Side chain choices in a minibinder against SarZ

A leucine set among lysines and arginines marks the site on the target, the HTH-type transcriptional regulator SarZ, placing a nonpolar surface right beside positive charge. The designs below are variants of a 94-residue minibinder that faces this site. All structures are models, and every effect on binding is a computed estimate that no experiment has tested.

Target sequence: MDPKINEINGYLVSIFNDVLMIEERTLQTSQFKDVSIKEMHTIDAIGMYQEHTTSEVAKKLGITVGTLTVSVNNLVRKGYVNRVRSEKDRRVVKLALTKKGRLLYRLHDKFHRDMVRETLTEMSEEEAEVLMKGLLNLHSFLERTKEQLPE

Starting binder: GKDEDIAALSAILAKLQKLKSEFDNSRVAKSHPFHGIQIQYNINFAEEVIEMLEDENDDFGDTEEQVARLVSDLLASFEAHFEKYKAQFKRMLQ

Predicted complex (target, then binder):
């Protein structure tokens, strides 16, 4: 059991780091080389057609509003994000993606889907189901743990 | 116009798809997976730009001239990336 746990842990740590590295390098060699990986994750948190307050997006990302504001300022300057006033309460400012931001969001989502497809190509349906069950177990634990994180 | 832009994008998309197919069937595909990722990213990008041009919901406020300029710049970039990937692929086969 311990050798299998060590092996799984080694792959898990490597996968997290490697996905981020490949993702970042792909952005750097594309038309979106002006976008950092942190800024890309901010775009992901804002979402396609939703309008969220800065506070809501900061909560999604697990960062402070101050930290998020730096990323948002850069993305507004670069033409990926707009600040819009709420129709219901003009004192409330919300974040929304521009057309350019939504283009990048969809492209980034498709990049991840393609990576998953490549992983599954040499797997049987049964093997893919076992992988999905393992990932679901991990996801469920992480979701419960995130709910308990201290501020 | 928009129809001419979609036609030009479709032409470069076809070139990228052909290059991807030739690469995937080559002896160097498995040893150079990032090259495949880069070509596929540009295929996906060209497809998304075409879908953007076909989207009737324009909430960005861009004029037809501004959109045409953006597409012209992207077309030049797609051509440059295509030529880069083609040259890199050729070197890998040597």
């Amino acid at each position: 059991m311990d050798p299998k746990i060590n092996e799984i842990n080694g792959y898990l740590v490597s996968i997290f780091n490697d996905v981020l590295m490949i993702e970042e390098r792909t952005l750097q060699t594309s038309q979106f080389k002006d976008v950092s990986i942190k800024e890309m994750h901010t775009i992901d948190a804002i979402g396609m057609y939703q309008e969220h307050t800065t506070s809501e997006v900061a909560k999604k990302l697990g960062i402070t509003v101050g930290t998020l504001t730096v990323s948002v300022n850069n993305l507004v300057r670069k033409g990926y994000v707009n600040r819009v006033r709420s129709e219901k309460d003009r004192r409330v400012v919300k974040l929304a993606l521009t057309k350019k931001g939504r283009l990048l969001y969809r492209l980034h989502d498709k990049f991840h889907r393609d990576m998953v497809r490549e992983t599954l190509t040499e797997m049987s349906e049964e093997e893919a189901e076992v992988l999905m069950k393992g990932l679901l177990n991990l996801h469920s634990f992480l979701e419960r743990t995130k709910e308990q994180l201290p501020e | 116009g928009k129809d001419e832009d979609i036609a030009a994008l479709s032409a470069i998309l076809a070139k990228l798809q052909k290059l991807k197919s030739e690469f995937d069937n080559s002896r160097v595909a498995k040893s150079h997976p990032f090259h495949g990722i880069q070509i596929q990213y540009n295929i996906n990008f060209a497809e998304e730009v075409i879908e953007m041009l076909e989207d009737e919901n324009d909430d960005f406020g861009d004029t037809e001239e501004q959109v045409a300029r953006l597409v012209s710049d992207l077309l030049a970039s797609f051509e440059a990336h295509f030529e880069k990937y083609k040259a890199q692929f050729k070197r890998m086969l040597q």

At the start, the binder's second helix makes most of the contacts, lying across Leu103 and Leu107 of the target. Each variant is made from the best design so far and compared with it.

What does D59V do in the binder's loop after the second helix, where Asp59 only grazes the target's Lys99 and Arg102? Predicted binding stays about the same, and the mutation is not kept. Valine finds no steady partner. Binder Phe60 gains contact with target Glu51 and Ala96, while binder Glu47 loses its salt bridge to target Lys110, so the changes may offset each other.

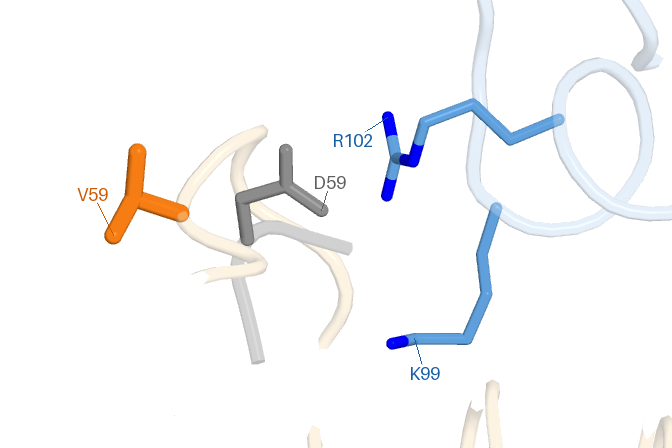
D59V beside target Lys99 and Arg102, with the old side chain in gray, the new one in orange and target residues in blue. In every panel, a dashed line is a polar contact in that particular model; the text goes by what most predictions agree on, which may be fewer bonds.

How does F34M fare in the second helix, where Phe34 rests against the target's Arg25 and Thr26? The calculation has no real preference, so phenylalanine stays. Methionine reaches the same residues, although the salt bridge from binder Glu47 again drops out. A long, flexible nonpolar chain can apparently stand in for the ring.

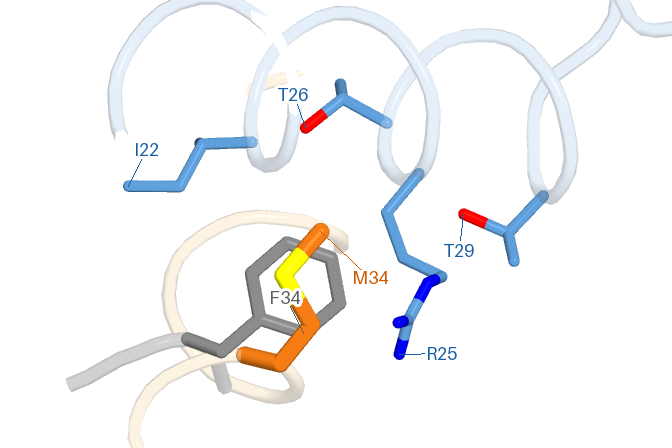
F34M with target Ile22, Arg25, Thr26 and Thr29.

What follows from F60L, at a binder loop position where Phe60 has no steady hold on the target? Expected affinity is essentially unchanged, and the starting design stands. Leucine does settle against the target's Arg102, so an added contact need not bring a predicted gain.

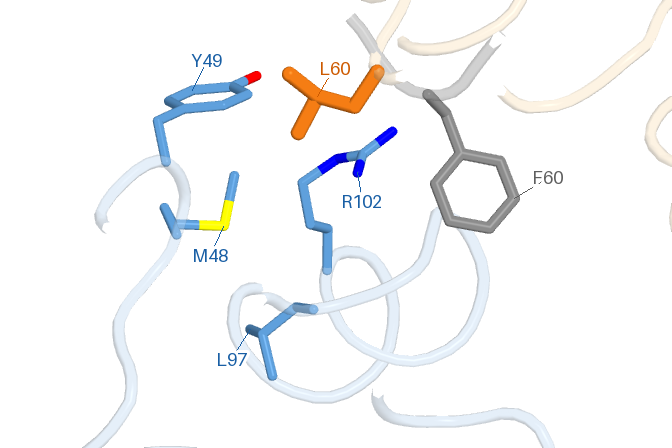
F60L near target Met48, Tyr49, Leu97 and Arg102, with the old binder laid onto the new pose.

Does H81S matter in the third helix, where His81 leans on the target's Gln31? It brings neither a predicted gain nor a loss, and is left behind. The smaller serine only brushes Gln31, which suggests that the histidine's contact contributes little.

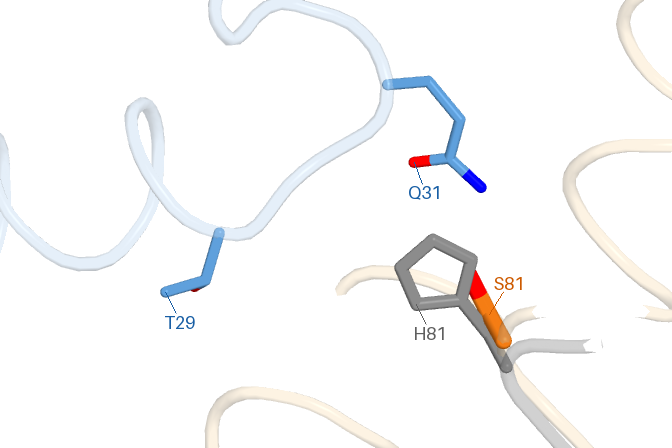
H81S with target Thr29 and Gln31.

What about I37V, which trims a second-helix isoleucine in light contact with the target's Thr26 and Phe111? This variant is predicted to bind about as well, and Ile37 is retained. Valine keeps only a faint touch on Thr26. Binder Asn44 loses its hydrogen bond to target Asp114 and binder Glu47 its salt bridge, without evident cost.

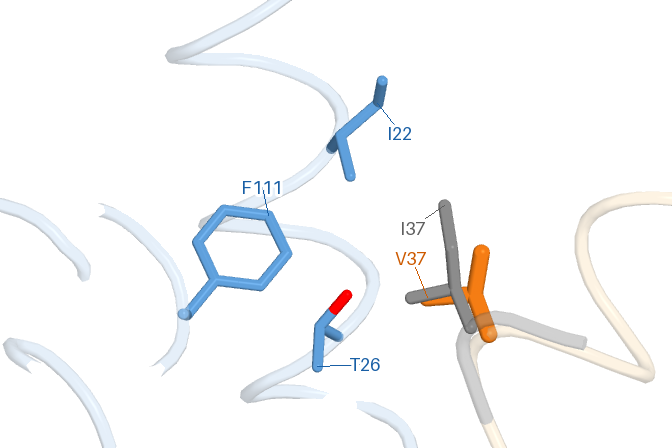
I37V with target Ile22, Thr26 and Phe111.

What happens when Q38N shortens the second-helix glutamine that hydrogen bonds to the target's Thr29? The result is a large predicted loss, so Gln38 stays. The variant cannot be placed on the target with confidence, leaving its contacts unknown. Asparagine carries the same amide on a chain one carbon shorter, and it may fall short of a bond that helps position the helix.

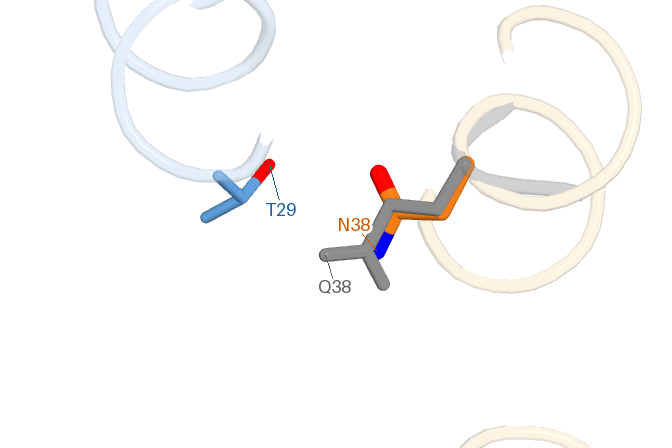
Q38N and target Thr29, with the variant laid onto the earlier design's pose.

How does F60T compare, putting a small polar residue in place of the loop phenylalanine that lacks a steady target partner? It is predicted to bind far more tightly and becomes the best design so far. Thr60 nestles against the target's Thr98, Lys99 and Arg102. Elsewhere, binder Tyr41 picks up target Phe32, and binder Glu47 gives up its salt bridge. Since leucine here made no difference, removing the ring seems insufficient. Threonine's small size or polarity probably lets the loop sit closer to this charged surface.

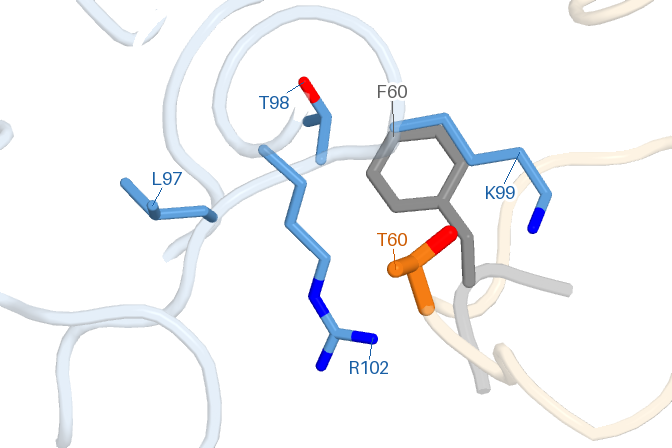
F60T near target Leu97, Thr98, Lys99 and Arg102, with the old binder laid onto the new pose.

With Thr60 in place, what is the effect of D58G in the same loop? Asp58 now forms salt bridges with the target's Lys99, Arg102 and Arg106, lies against Arg102 and makes a backbone hydrogen bond to Lys99. The mutation is expected to reduce affinity and is dropped. Glycine merely skims Lys99 and Arg102, though binder Thr60 gains a backbone hydrogen bond to target Asn82. The likely cost is the loss of negative charge at a basic patch, perhaps along with a floppier loop.

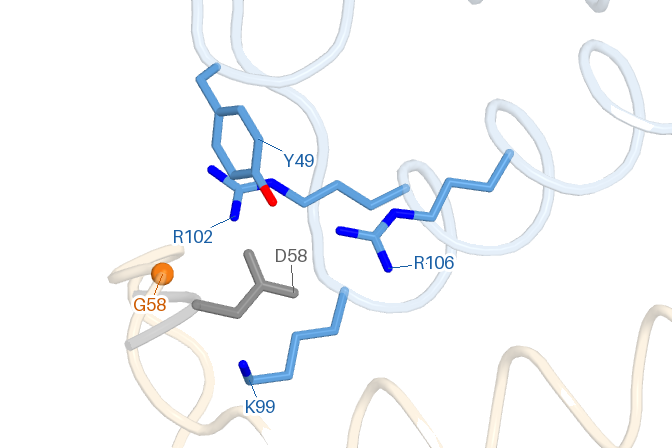
D58G with target Tyr49, Lys99, Arg102 and Arg106.

What does M52Q do in the second helix, where Met52 lies against the target's Lys99 and Leu103? It is strongly disfavored by the calculation, and methionine remains. Glutamine leaves Leu103 and hardly reaches Lys99. In the binder's loop, Asp62 loses its hold on target Lys99 and Asp58 its salt bridge to target Arg106, while a new hydrogen bond joins binder Ser77 to target Gln31. A polar amide is presumably a poor partner for leucine, and methionine may also help seat the neighboring loop.

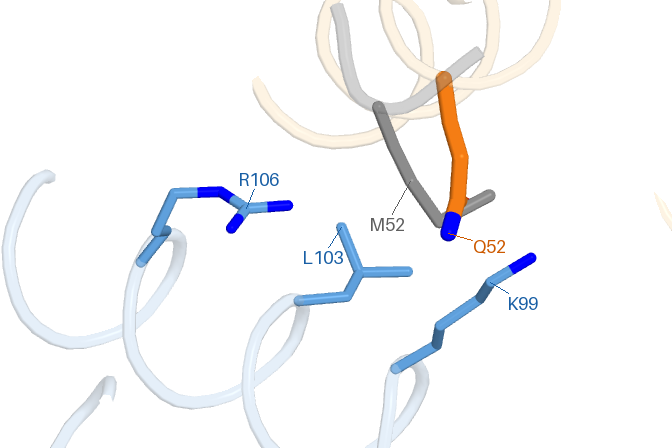
M52Q with target Lys99, Leu103 and Arg106.

What comes of Q40R, at a second-helix position where glutamine makes no lasting contact with the target? It is predicted to boost binding and is carried forward with Thr60. Arg40 reaches the target's Asp114, and binder Glu48 gains a salt bridge to target Lys110. Meanwhile binder Tyr41 parts from target Phe32, and binder Asp58 loses its bridge to target Arg106. A long, positive side chain plausibly suits the acidic Asp114, although the model shows no salt bridge between them.

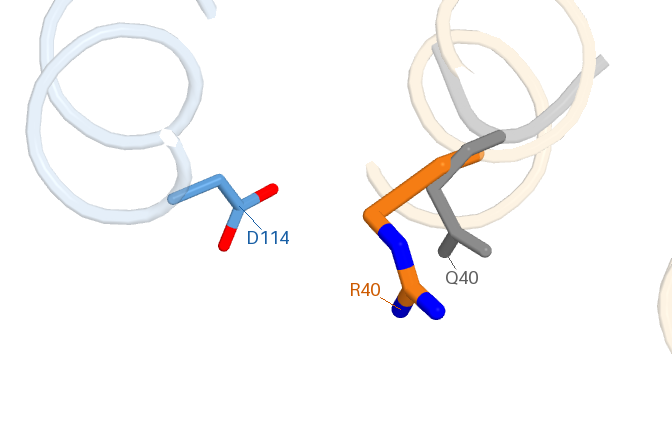
Q40R with target Asp114.

How does the design respond to Y41L, in the middle of the second helix, where Tyr41 spans the target's Thr26, Ser30 and Leu107? The variant is predicted to bind more weakly, so tyrosine stays. Leucine holds Thr26 and Leu107 but misses Ser30. Binder Glu48 and Glu51 gain salt bridges to target Arg106, and binder Leu74 meets target Gln31, yet these apparently cannot replace the broad coverage of the ring.

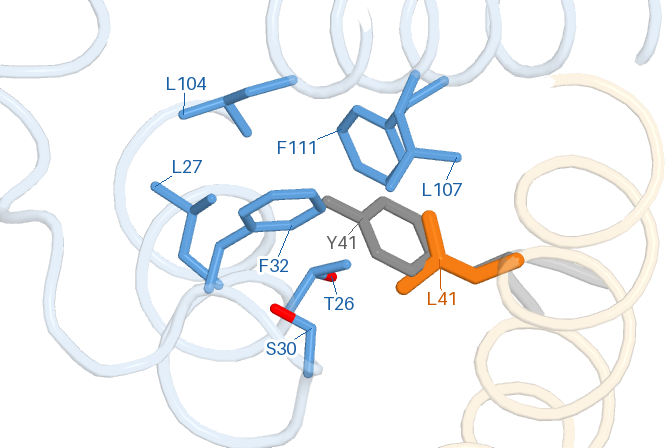
Y41L among target residues including Thr26, Ser30, Leu107 and Phe111.

And F34I, which puts a branched side chain where Phe34 meets the target's Arg25 and Thr26? This mutation is predicted to diminish binding and is set aside. Isoleucine makes no steady contact with the target. Because methionine was tolerated here, the position seems to need reach as well as nonpolar character, and isoleucine holds its bulk close to the backbone.

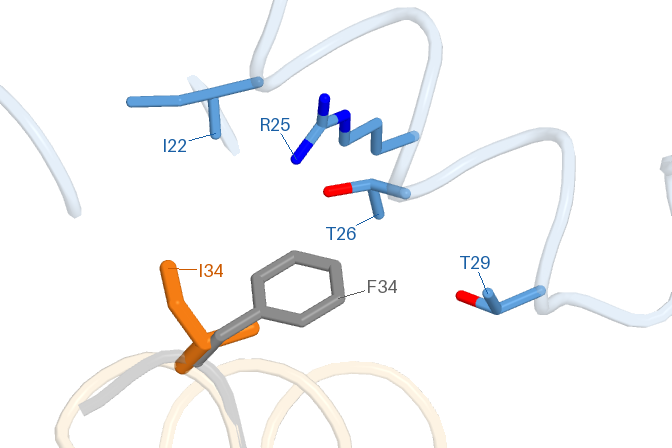
F34I with target Ile22, Arg25, Thr26 and Thr29.

What if E48L removes the charge from second-helix Glu48, which contacts the target's Arg106 and forms a salt bridge with its Lys110? The mutation is expected to enhance affinity and joins Thr60 and Arg40 in the best design so far. Leu48 fits against the target's Arg106, Leu107 and Lys110. Arginine and lysine have nonpolar stems beneath their charged tips, and covering these together with Leu107 is probably worth more than a salt bridge that competes with water.

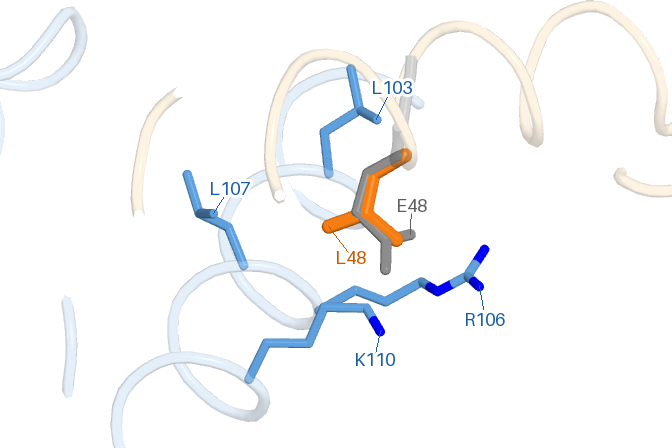
E48L with target Leu103, Arg106, Leu107 and Lys110.

Does L74K change things in the third helix, where Leu74 only just reaches the target's Leu103? Predicted binding is about level, and leucine is kept. The lysine lies along target Gln31 and Phe32 and hydrogen bonds to the Gln31 backbone, while binder Ser77 and Phe78 also engage that glutamine. The contacts do not explain the lack of a predicted gain.

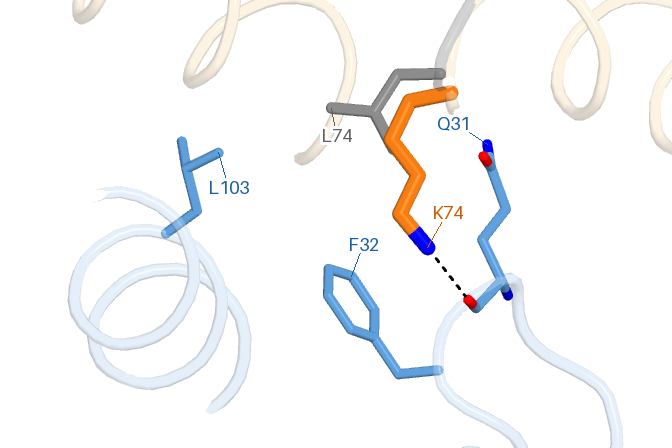
L74K with target Gln31, Phe32 and Leu103.

What does H81Y bring, with a larger ring where His81 touches the target's Gln31? It is neither favored nor disfavored by the calculation, so histidine stays. Tyrosine spreads over target Thr29, Ser30 and Gln31 and hydrogen bonds to the backbone of Ser30. With serine also neutral, this position appears to have little influence.

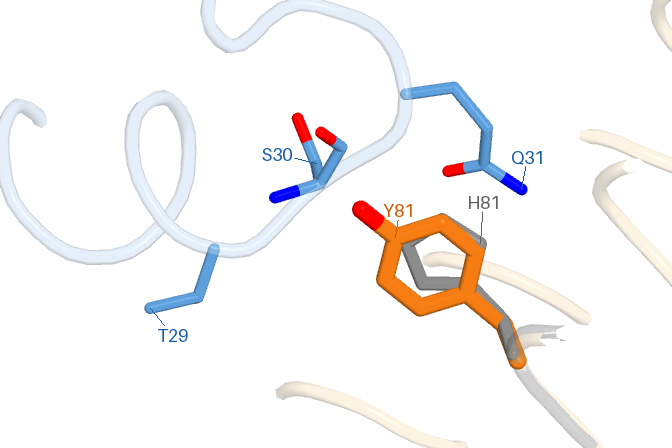
H81Y with target Thr29, Ser30 and Gln31.

The best design overall carries Q40R/E48L/F60T. It is predicted to bind far more tightly than the start, and its interface is modeled with confidence.

Final binder: GKDEDIAALSAILAKLQKLKSEFDNSRVAKSHPFHGIQIRYNINFAELVIEMLEDENDDTGDTEEQVARLVSDLLASFEAHFEKYKAQFKRMLQ

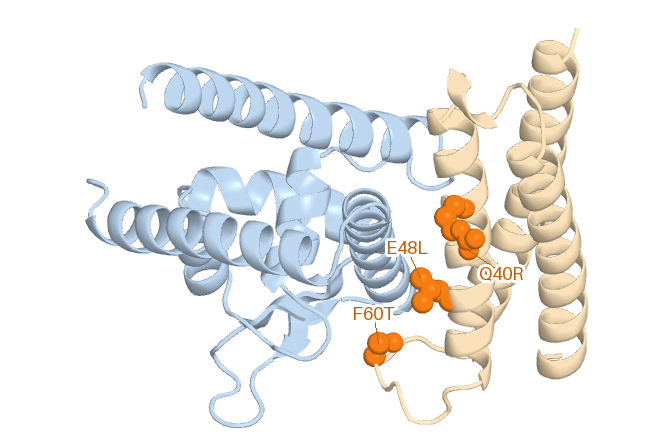
The whole final complex, with the target in pale blue, the binder in pale orange and the side chains changed by Q40R/E48L/F60T as orange spheres.

What, then, does SarZ want from a binder? The predictions favor a second helix with a broad, largely nonpolar face. On the binder, that means a long side chain such as phenylalanine or methionine at 34, tyrosine at 41, leucine at 48 and methionine at 52. Binder Phe45 and Val49 also cover the target's leucines, though neither was varied. Among polar residues, the predictions favor Gln38, with its reach to target Thr29, and Arg40, although its contact with target Asp114 does not persist in the final model.

In the binder's loop, they favor a small threonine at 60 and a negative aspartate at 58, facing the target's Lys99 and Arg102. The mutations to avoid are those that shorten binder positions 34, 38 or 41, strip the side chain from 58, or put a polar amide at 52. Those tried at 37, 59, 74 and 81 leave predicted binding much as it was, even when they add contacts.